Interviewer: What is the target, and where does the binder sit?

Designer: It is an Acidobacteriaceae protein containing the N-terminal domain of the thiol:disulfide interchange protein DsbD. The site consists of loops and a few strand residues, which a 94-residue minibinder meets mainly through helix 4. All structures and outcomes here come from computation, not experiment.

Interviewer: The target sequence is: MLLYAVCLTCLPCWCLAQQNKLVVNPPDPITVKRGAAATQVLKVTVLPGFHVNSDKPKAEYVIPLRLTWSDGPVEVKSVVFPKPEEIKVGPDLLTVFTGSFEIRTDLKAADNAAAGSATLNGKLRYQACSNDMCFRPASIDIHVPVVIE

The starting binder is: QEEKLREILKRFEKFFNEHADGKLQEKFEKFRERLEREYEERLKSGGGELKNPEDLFKWLFRELQKFLRRYIEDEEERAFLLSNFPFRLRAFLQ

Predicted starting complex, target first:
């Protein structure tokens, strides 16, 4: 009797309803010399049973995967996403990511950048969907330790 | 045909009423009724383009976009609602 009551108050369903459908591994620190380039690699996993819309969806009505970096210690030159998968939903063909993948950001430190430790801050905005519905978009804050030499 | 369209729109209306501003329920009901009447009129006038499932989907989607843009300012809210329309339509196109 008490075991069932405790299970109901701490049900996995309640946790699933409020959990992110996408997980980002903590980023590795980056070391970059002034005037030089570096690549940040973000490791992302979409939970089983879900997909996220790609960064350049064919359909205008979906919310794309977006990685946005704030102004910081290094210049962001580009953000590169992998090749998406295609899936069919009704008459439409959607481009999505599933499972584990990497987002690569090309960075450059200015010739006159301040040496030392800093943080590159970003936000990963995504829309996850199951086989039955799409959820409201969510965001994950990203904090990358950067050492400029 | 017409009965399936009515069922599709009512299923999406249920989703809309559960997730959008409750003050829009009457506006959506009138929008749905207008679409049902327009569909019937176009079929009667020989509008065969709406018998094709892809053309029907395109028409409904465009009309839904116009409705949402009129009453919902937030772009992501509109996209959230729109992203769920194909899931409600899929069950009836098969």
């Amino acid at each position: 009797m008490l075991l069932y009551a405790v299970c109901l108050t701490c049900l996995p369903c309640w946790c699933l309803a409020q959990q992110n459908k996408l997980v980002v591994n903590p980023p590795d620190p980056i070391t970059v010399k002034r005037g030089a380039a570096a690549t940040q690699v973000l490791k992302v996993t979409v939970l089983p049973g879900f997909h996220v819309n790609s960064d350049k969806p064919k359909a205008e009505y979906v919310i794309p995967l977006r990685l946005t970096w704030s102004d910081g210690p290094v210049e962001v030159k580009s953000v590169v996403f992998p090749k998406p998968e295609e899936i069919k939903v009704g008459p439409d063909l959607l481009t999505v990511f599933t499972g584990s993948f990497e987002i690569r950001t090309d960075l450059k430190a200015a010739d006159n950048a301040a040496a030392g430790s800093a943080t590159l801050n970003g936000k990963l905005r995504y829309q996850a969907c199951s086989n039955d519905m799409c959820f409201r978009p969510a965001s994950i804050d990203i904090h990358v330790p950067v050492v400029i030499e | 045909q017409e009965e399936k369209l009515r069922e599709i729109l009512k299923r999406f209306e249920k989703f809309f009423n559960e997730h959008a501003d409750g003050k829009l329920q009457e506006k959506f009901e009138k929008f749905r009724e207008r679409l049902e009447r327009e569909y019937e009129e176009r079929l009667k006038s020989g509008g065969g383009e709406l018998k094709n499932p892809e053309d029907l989907f395109k028409w409904l989607f465009r009309e839904l976009q116009k409705f949402l843009r009129r009453y919902i300012e937030d772009e992501e809210e509109r996209a959230f609602l729109l992203s769920n329309f194909p899931f409600r339509l899929r069950a009836f196109l098969q």

Each variant is built on the best design so far, the template, and compared with it. What does Pro86→Asn do?

Designer: This helix 4 proline rests against the target's Tyr61 and Val89. The variant is predicted to bind more weakly. Asparagine hydrogen-bonds to Tyr61 but leaves Val89, probably a poor exchange for compact nonpolar packing.

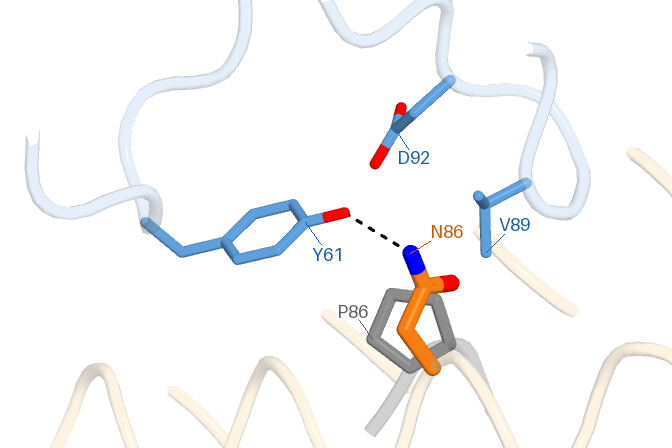
Pro86→Asn, with the old side chain gray, the new one orange, and target Tyr61, Val89 and Asp92 blue. These views use one predicted model apiece and draw its polar contacts as dashes; only those that persist from model to model count as bonds in the text.

Interviewer: And Arg88→Met?

Designer: Arg88, on helix 4, hydrogen-bonds to the backbone of target Asp132. Predicted affinity rises, and this variant becomes the template. Methionine has no steady target contact, while binder Glu76 gains target Pro137 and binder Glu77 loses its salt bridge to target Arg136. These contacts don't clearly explain the gain.

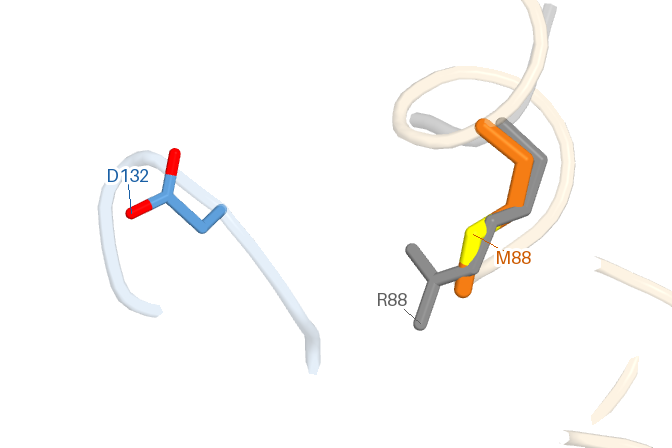
Arg88→Met, with target Asp132.

Interviewer: What about Glu76→Leu + Leu82→Tyr?

Designer: Both lie on helix 4. Glu76 forms a salt bridge with the target's Arg125 and touches its Ile63 and Pro137, while Leu82 meets its Tyr61. Computed binding goes down. Tyrosine still meets Tyr61, but Leu76 keeps only Ile63. The lost charge pair may be responsible, though neither replacement is tested alone.

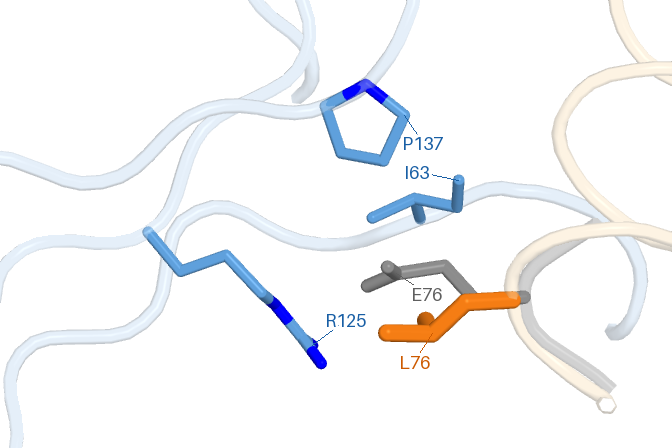
Glu76→Leu, with target Ile63, Arg125 and Pro137.

Interviewer: How does Ser83→Glu + Phe87→Leu fare?

Designer: On the same helix, Ser83 hydrogen-bonds to the target's Gln127 and touches its Cys134. Phe87 spreads across target Val89 and the loop from Asn131 to Cys134. This pair is expected to reduce affinity greatly. Glutamate trades Gln127 for the target's Asn53 and adds packing against its Tyr61 and Val62, while leucine reaches only its Asp132 and Met133. The new contacts apparently cannot make up for those lost.

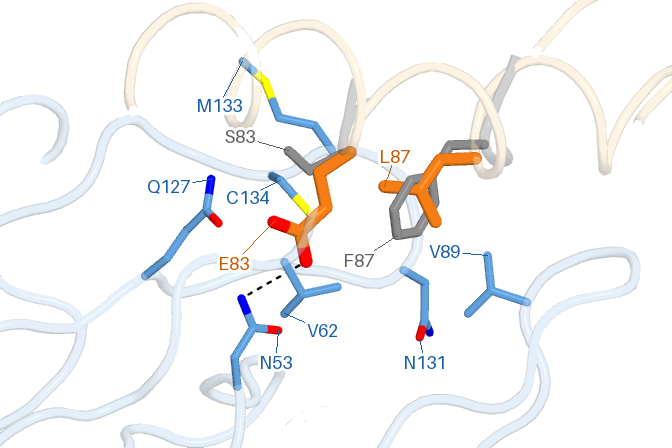
Ser83→Glu + Phe87→Leu, with target Asn53, Val89, Gln127, Met133 and Cys134.

Interviewer: And Phe80→His + Ser83→Asn?

Designer: Phe80, also on helix 4, lies against target Phe135, Arg136 and Pro137, near Ser83's bond to target Gln127. Predicted affinity falls sharply. Asparagine keeps that bond, and histidine adds one to the backbone of target Cys134, but leaves Phe135 and Pro137. Lost hydrophobic packing is a plausible cause, although asparagine may contribute.

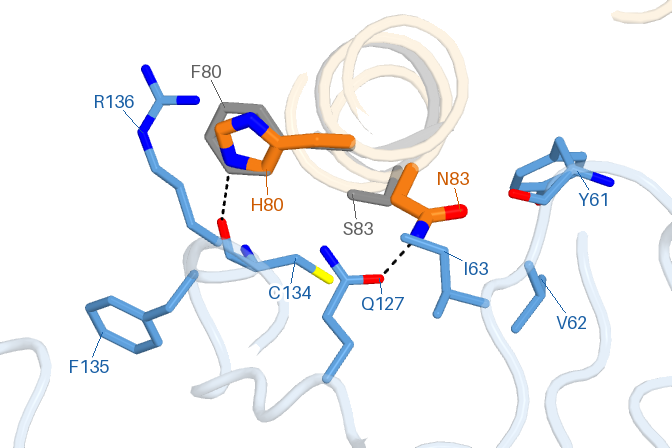
Phe80→His + Ser83→Asn, with target Gln127, Cys134, Phe135 and Arg136.

Interviewer: What happens with Phe80→Tyr + Leu93→Glu?

Designer: Phe80 covers that same patch, and Leu93, near the end of helix 4, touches target Pro91. Computed binding is about unchanged, so the template stays. Tyrosine preserves the ring's contacts, which suggests that a large aromatic suits this spot. Glu93 shifts to target Gly90, while binder Leu89 takes over Pro91.

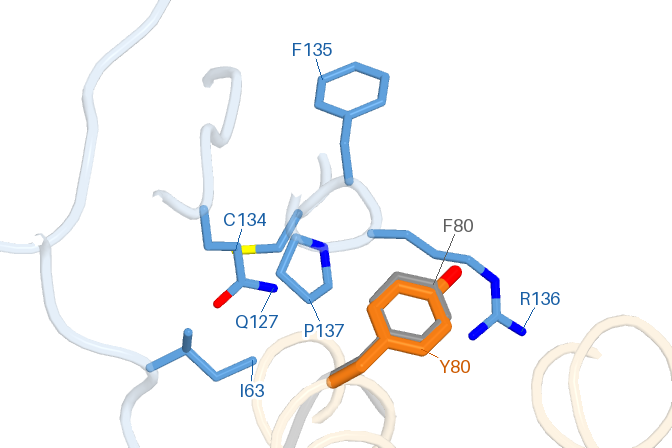
Phe80→Tyr, with target Phe135, Arg136 and Pro137.

Interviewer: What about Asn84→Arg?

Designer: Asn84, midway along helix 4, nestles against target Cys134 and hydrogen-bonds to its backbone. The replacement is predicted to destabilize the complex severely. Arginine lies against target Met133 instead, and binder Ser83 loses its bond to target Gln127. The long side chain probably cannot reproduce the short amide's close fit, and contacts gained elsewhere don't compensate.

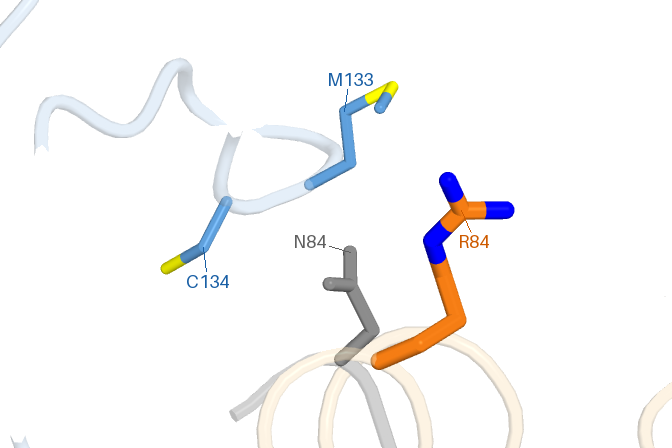
Asn84→Arg, with target Met133 and Cys134.

Interviewer: And Ala79→Met + Leu93→Ile?

Designer: Ala79, on helix 4, touches target Ile63, and Leu93 touches target Pro91. Predicted affinity holds roughly steady, and neither replacement is kept. Methionine extends to target Tyr61 and Val62 as well, while isoleucine has no lasting contact. A gain and a loss may cancel, or both may matter little.

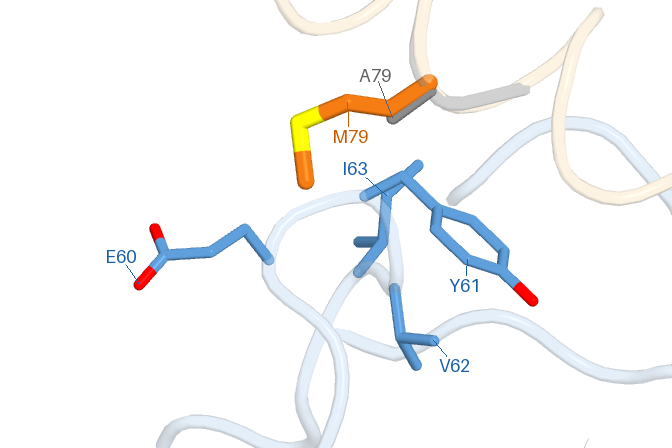
Ala79→Met, with target Glu60, Tyr61, Val62 and Ile63.

Interviewer: What does Phe80→Lys do?

Designer: It removes the ring lying on target Phe135, Arg136 and Pro137. The variant is predicted to bind far more weakly. Lysine loses that packing and puts a positive charge near Arg136, so repulsion likely compounds the loss. Binder His19 also loses its backbone hydrogen bond with that arginine.

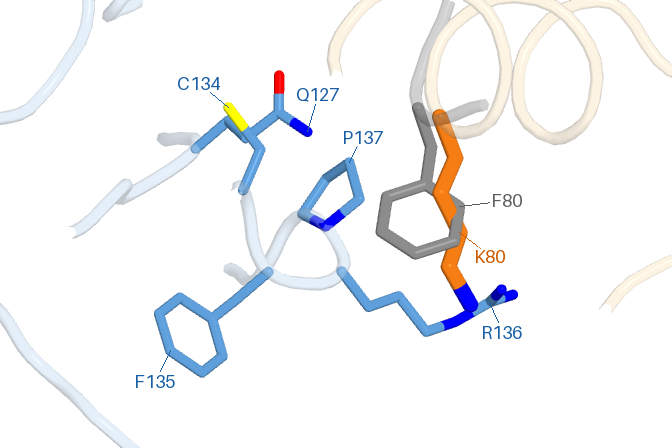
Phe80→Lys, with target Phe135, Arg136 and Pro137.

Interviewer: How about Glu76→Asp + Pro86→Leu?

Designer: Glu76 contacts target Arg125, Ile63 and Pro137, while in this template Pro86 only grazes target Val89 and Asp92. Computed binding goes down steeply. Aspartate keeps the salt bridge and Pro137 but loses Ile63, and leucine just brushes target Tyr61. Binder Leu82, Phe87 and Arg90 also lose contacts, suggesting that the pair disturbs how the helix sits.

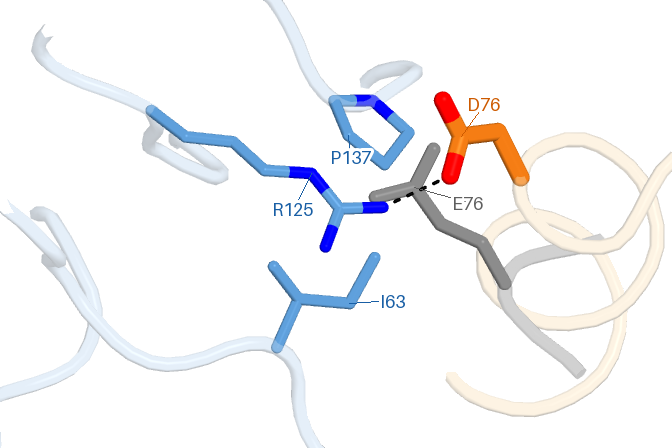
Glu76→Asp, with target Ile63, Arg125 and Pro137.

Interviewer: And Phe57→Met + Ala79→Lys?

Designer: Phe57, on helix 3, leans on target Pro91 and Asp92, and Ala79 on target Ile63. The pair is expected to enhance affinity, and joins Met88 in the template. Methionine keeps only Pro91. Lysine retains Ile63, adds target Tyr61 and hydrogen-bonds to the backbone of target Glu60, which also gains a salt bridge with binder Arg69. Lysine's nonpolar stem and charged tip plausibly suit this loop, but the credit belongs to the pair.

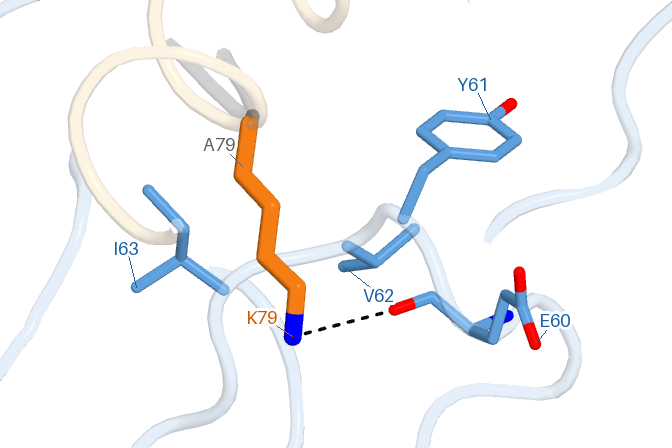
Ala79→Lys, with target Glu60, Tyr61, Val62 and Ile63.

Interviewer: What about Lys79→His?

Designer: Lys79 has those contacts with target Glu60, Tyr61 and Ile63. Predicted affinity is much the same, so lysine stays. Histidine keeps the packing and bonds to the backbone of Tyr61 instead. Either side chain seems able to combine packing with a backbone hydrogen bond.

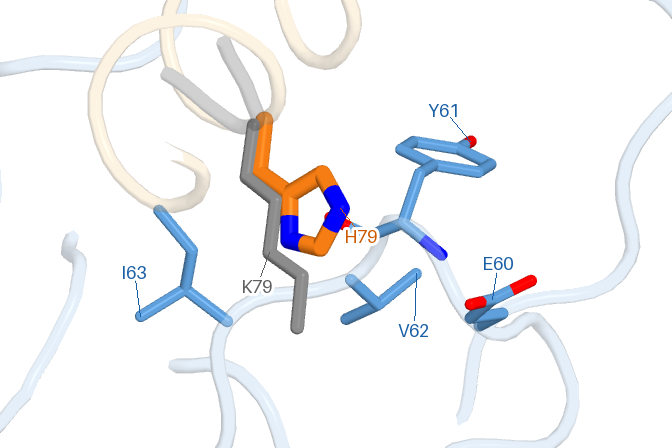
Lys79→His, with target Glu60, Tyr61, Val62 and Ile63.

Interviewer: And Glu54→Gln?

Designer: Glu54, on helix 3, has no steady partner on the target. Computed binding hardly moves, and the template stands. Glutamine only skims target Pro91, so the position appears peripheral. The salt bridge from binder Arg69 to target Glu60 disappears, suggesting that it is dispensable.

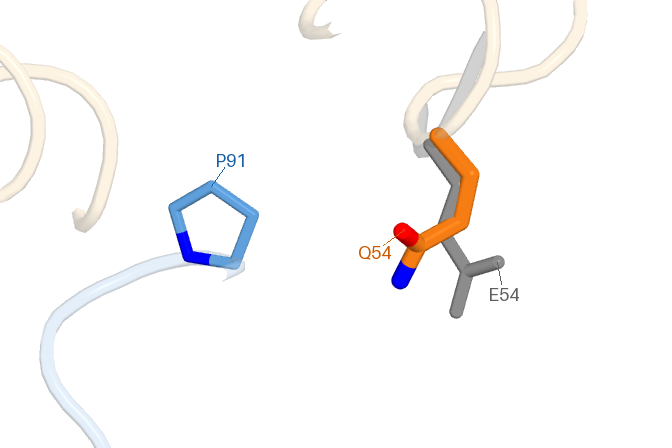
Glu54→Gln, with target Pro91.

Interviewer: What happens with Asn84→Ala?

Designer: Asn84 holds target Cys134 through packing and a backbone hydrogen bond. The replacement is expected to reduce affinity. Alanine makes no stable contact. Since both a longer and a shorter side chain lose ground here, the amide's bond probably matters.

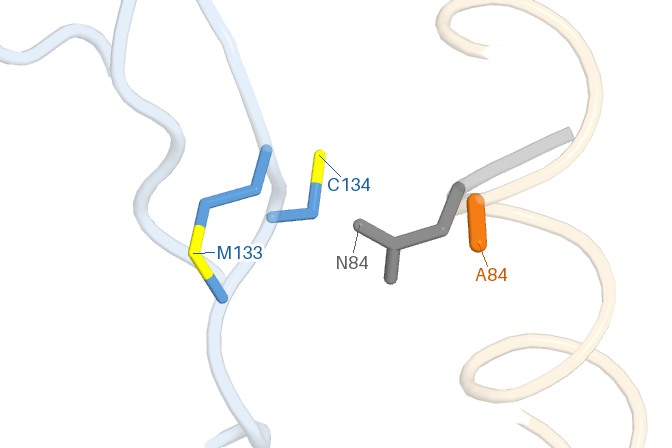
Asn84→Ala, with target Met133 and Cys134.

Interviewer: And Pro86→Leu alone?

Designer: In the current template, Pro86 sits against target Val89 and Asp92. Predicted affinity falls. Leucine keeps Val89 and swaps Asp92 for target Tyr61. With polar asparagine also disfavored, proline's compact shape or backbone constraint may count for more than hydrophobicity.

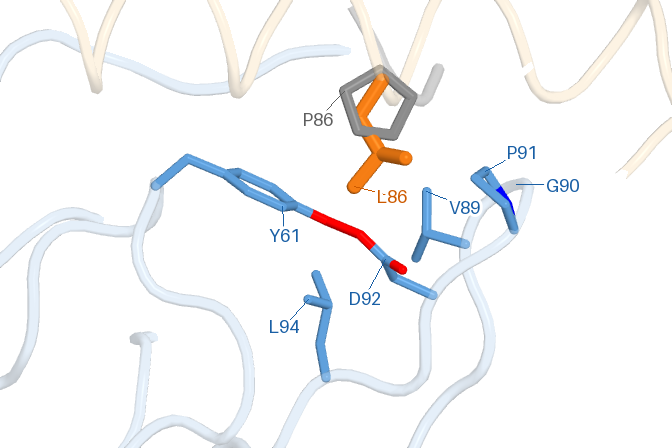
Pro86→Leu, with target Tyr61, Val89 and Asp92.

Interviewer: Which design is best overall?

Designer: The one carrying Phe57→Met + Ala79→Lys + Arg88→Met. It is predicted to bind more tightly than the start, and its interface is modelled with confidence. Its sequence is: QEEKLREILKRFEKFFNEHADGKLQEKFEKFRERLEREYEERLKSGGGELKNPEDLMKWLFRELQKFLRRYIEDEEERKFLLSNFPFMLRAFLQ

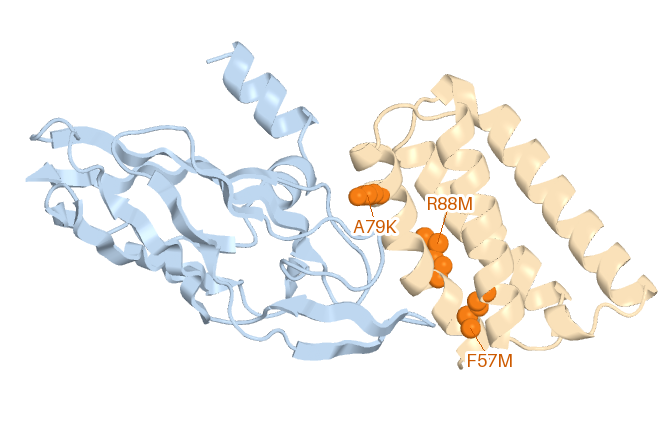
The final complex, with the target pale blue, the binder pale orange and side chains that differ from the start as orange spheres.

Interviewer: What does this target want from a binder?

Designer: The predictions favor a helix laid along the target's loop from Asn131 to Pro137. On the binder, that means a large aromatic at 80, asparagine at 84 to bond with the target's backbone, and proline at 86. Glu76, Ser83 and Phe87 also look worth keeping, for a salt bridge, a hydrogen bond and broad packing respectively, though that evidence comes from paired replacements.

They also favor methionine over arginine at 88, and lysine or histidine at 79 alongside Met57. They argue against lysine at 80, beside the target's Arg136, and against giving up close-fitting contacts merely to add new ones elsewhere.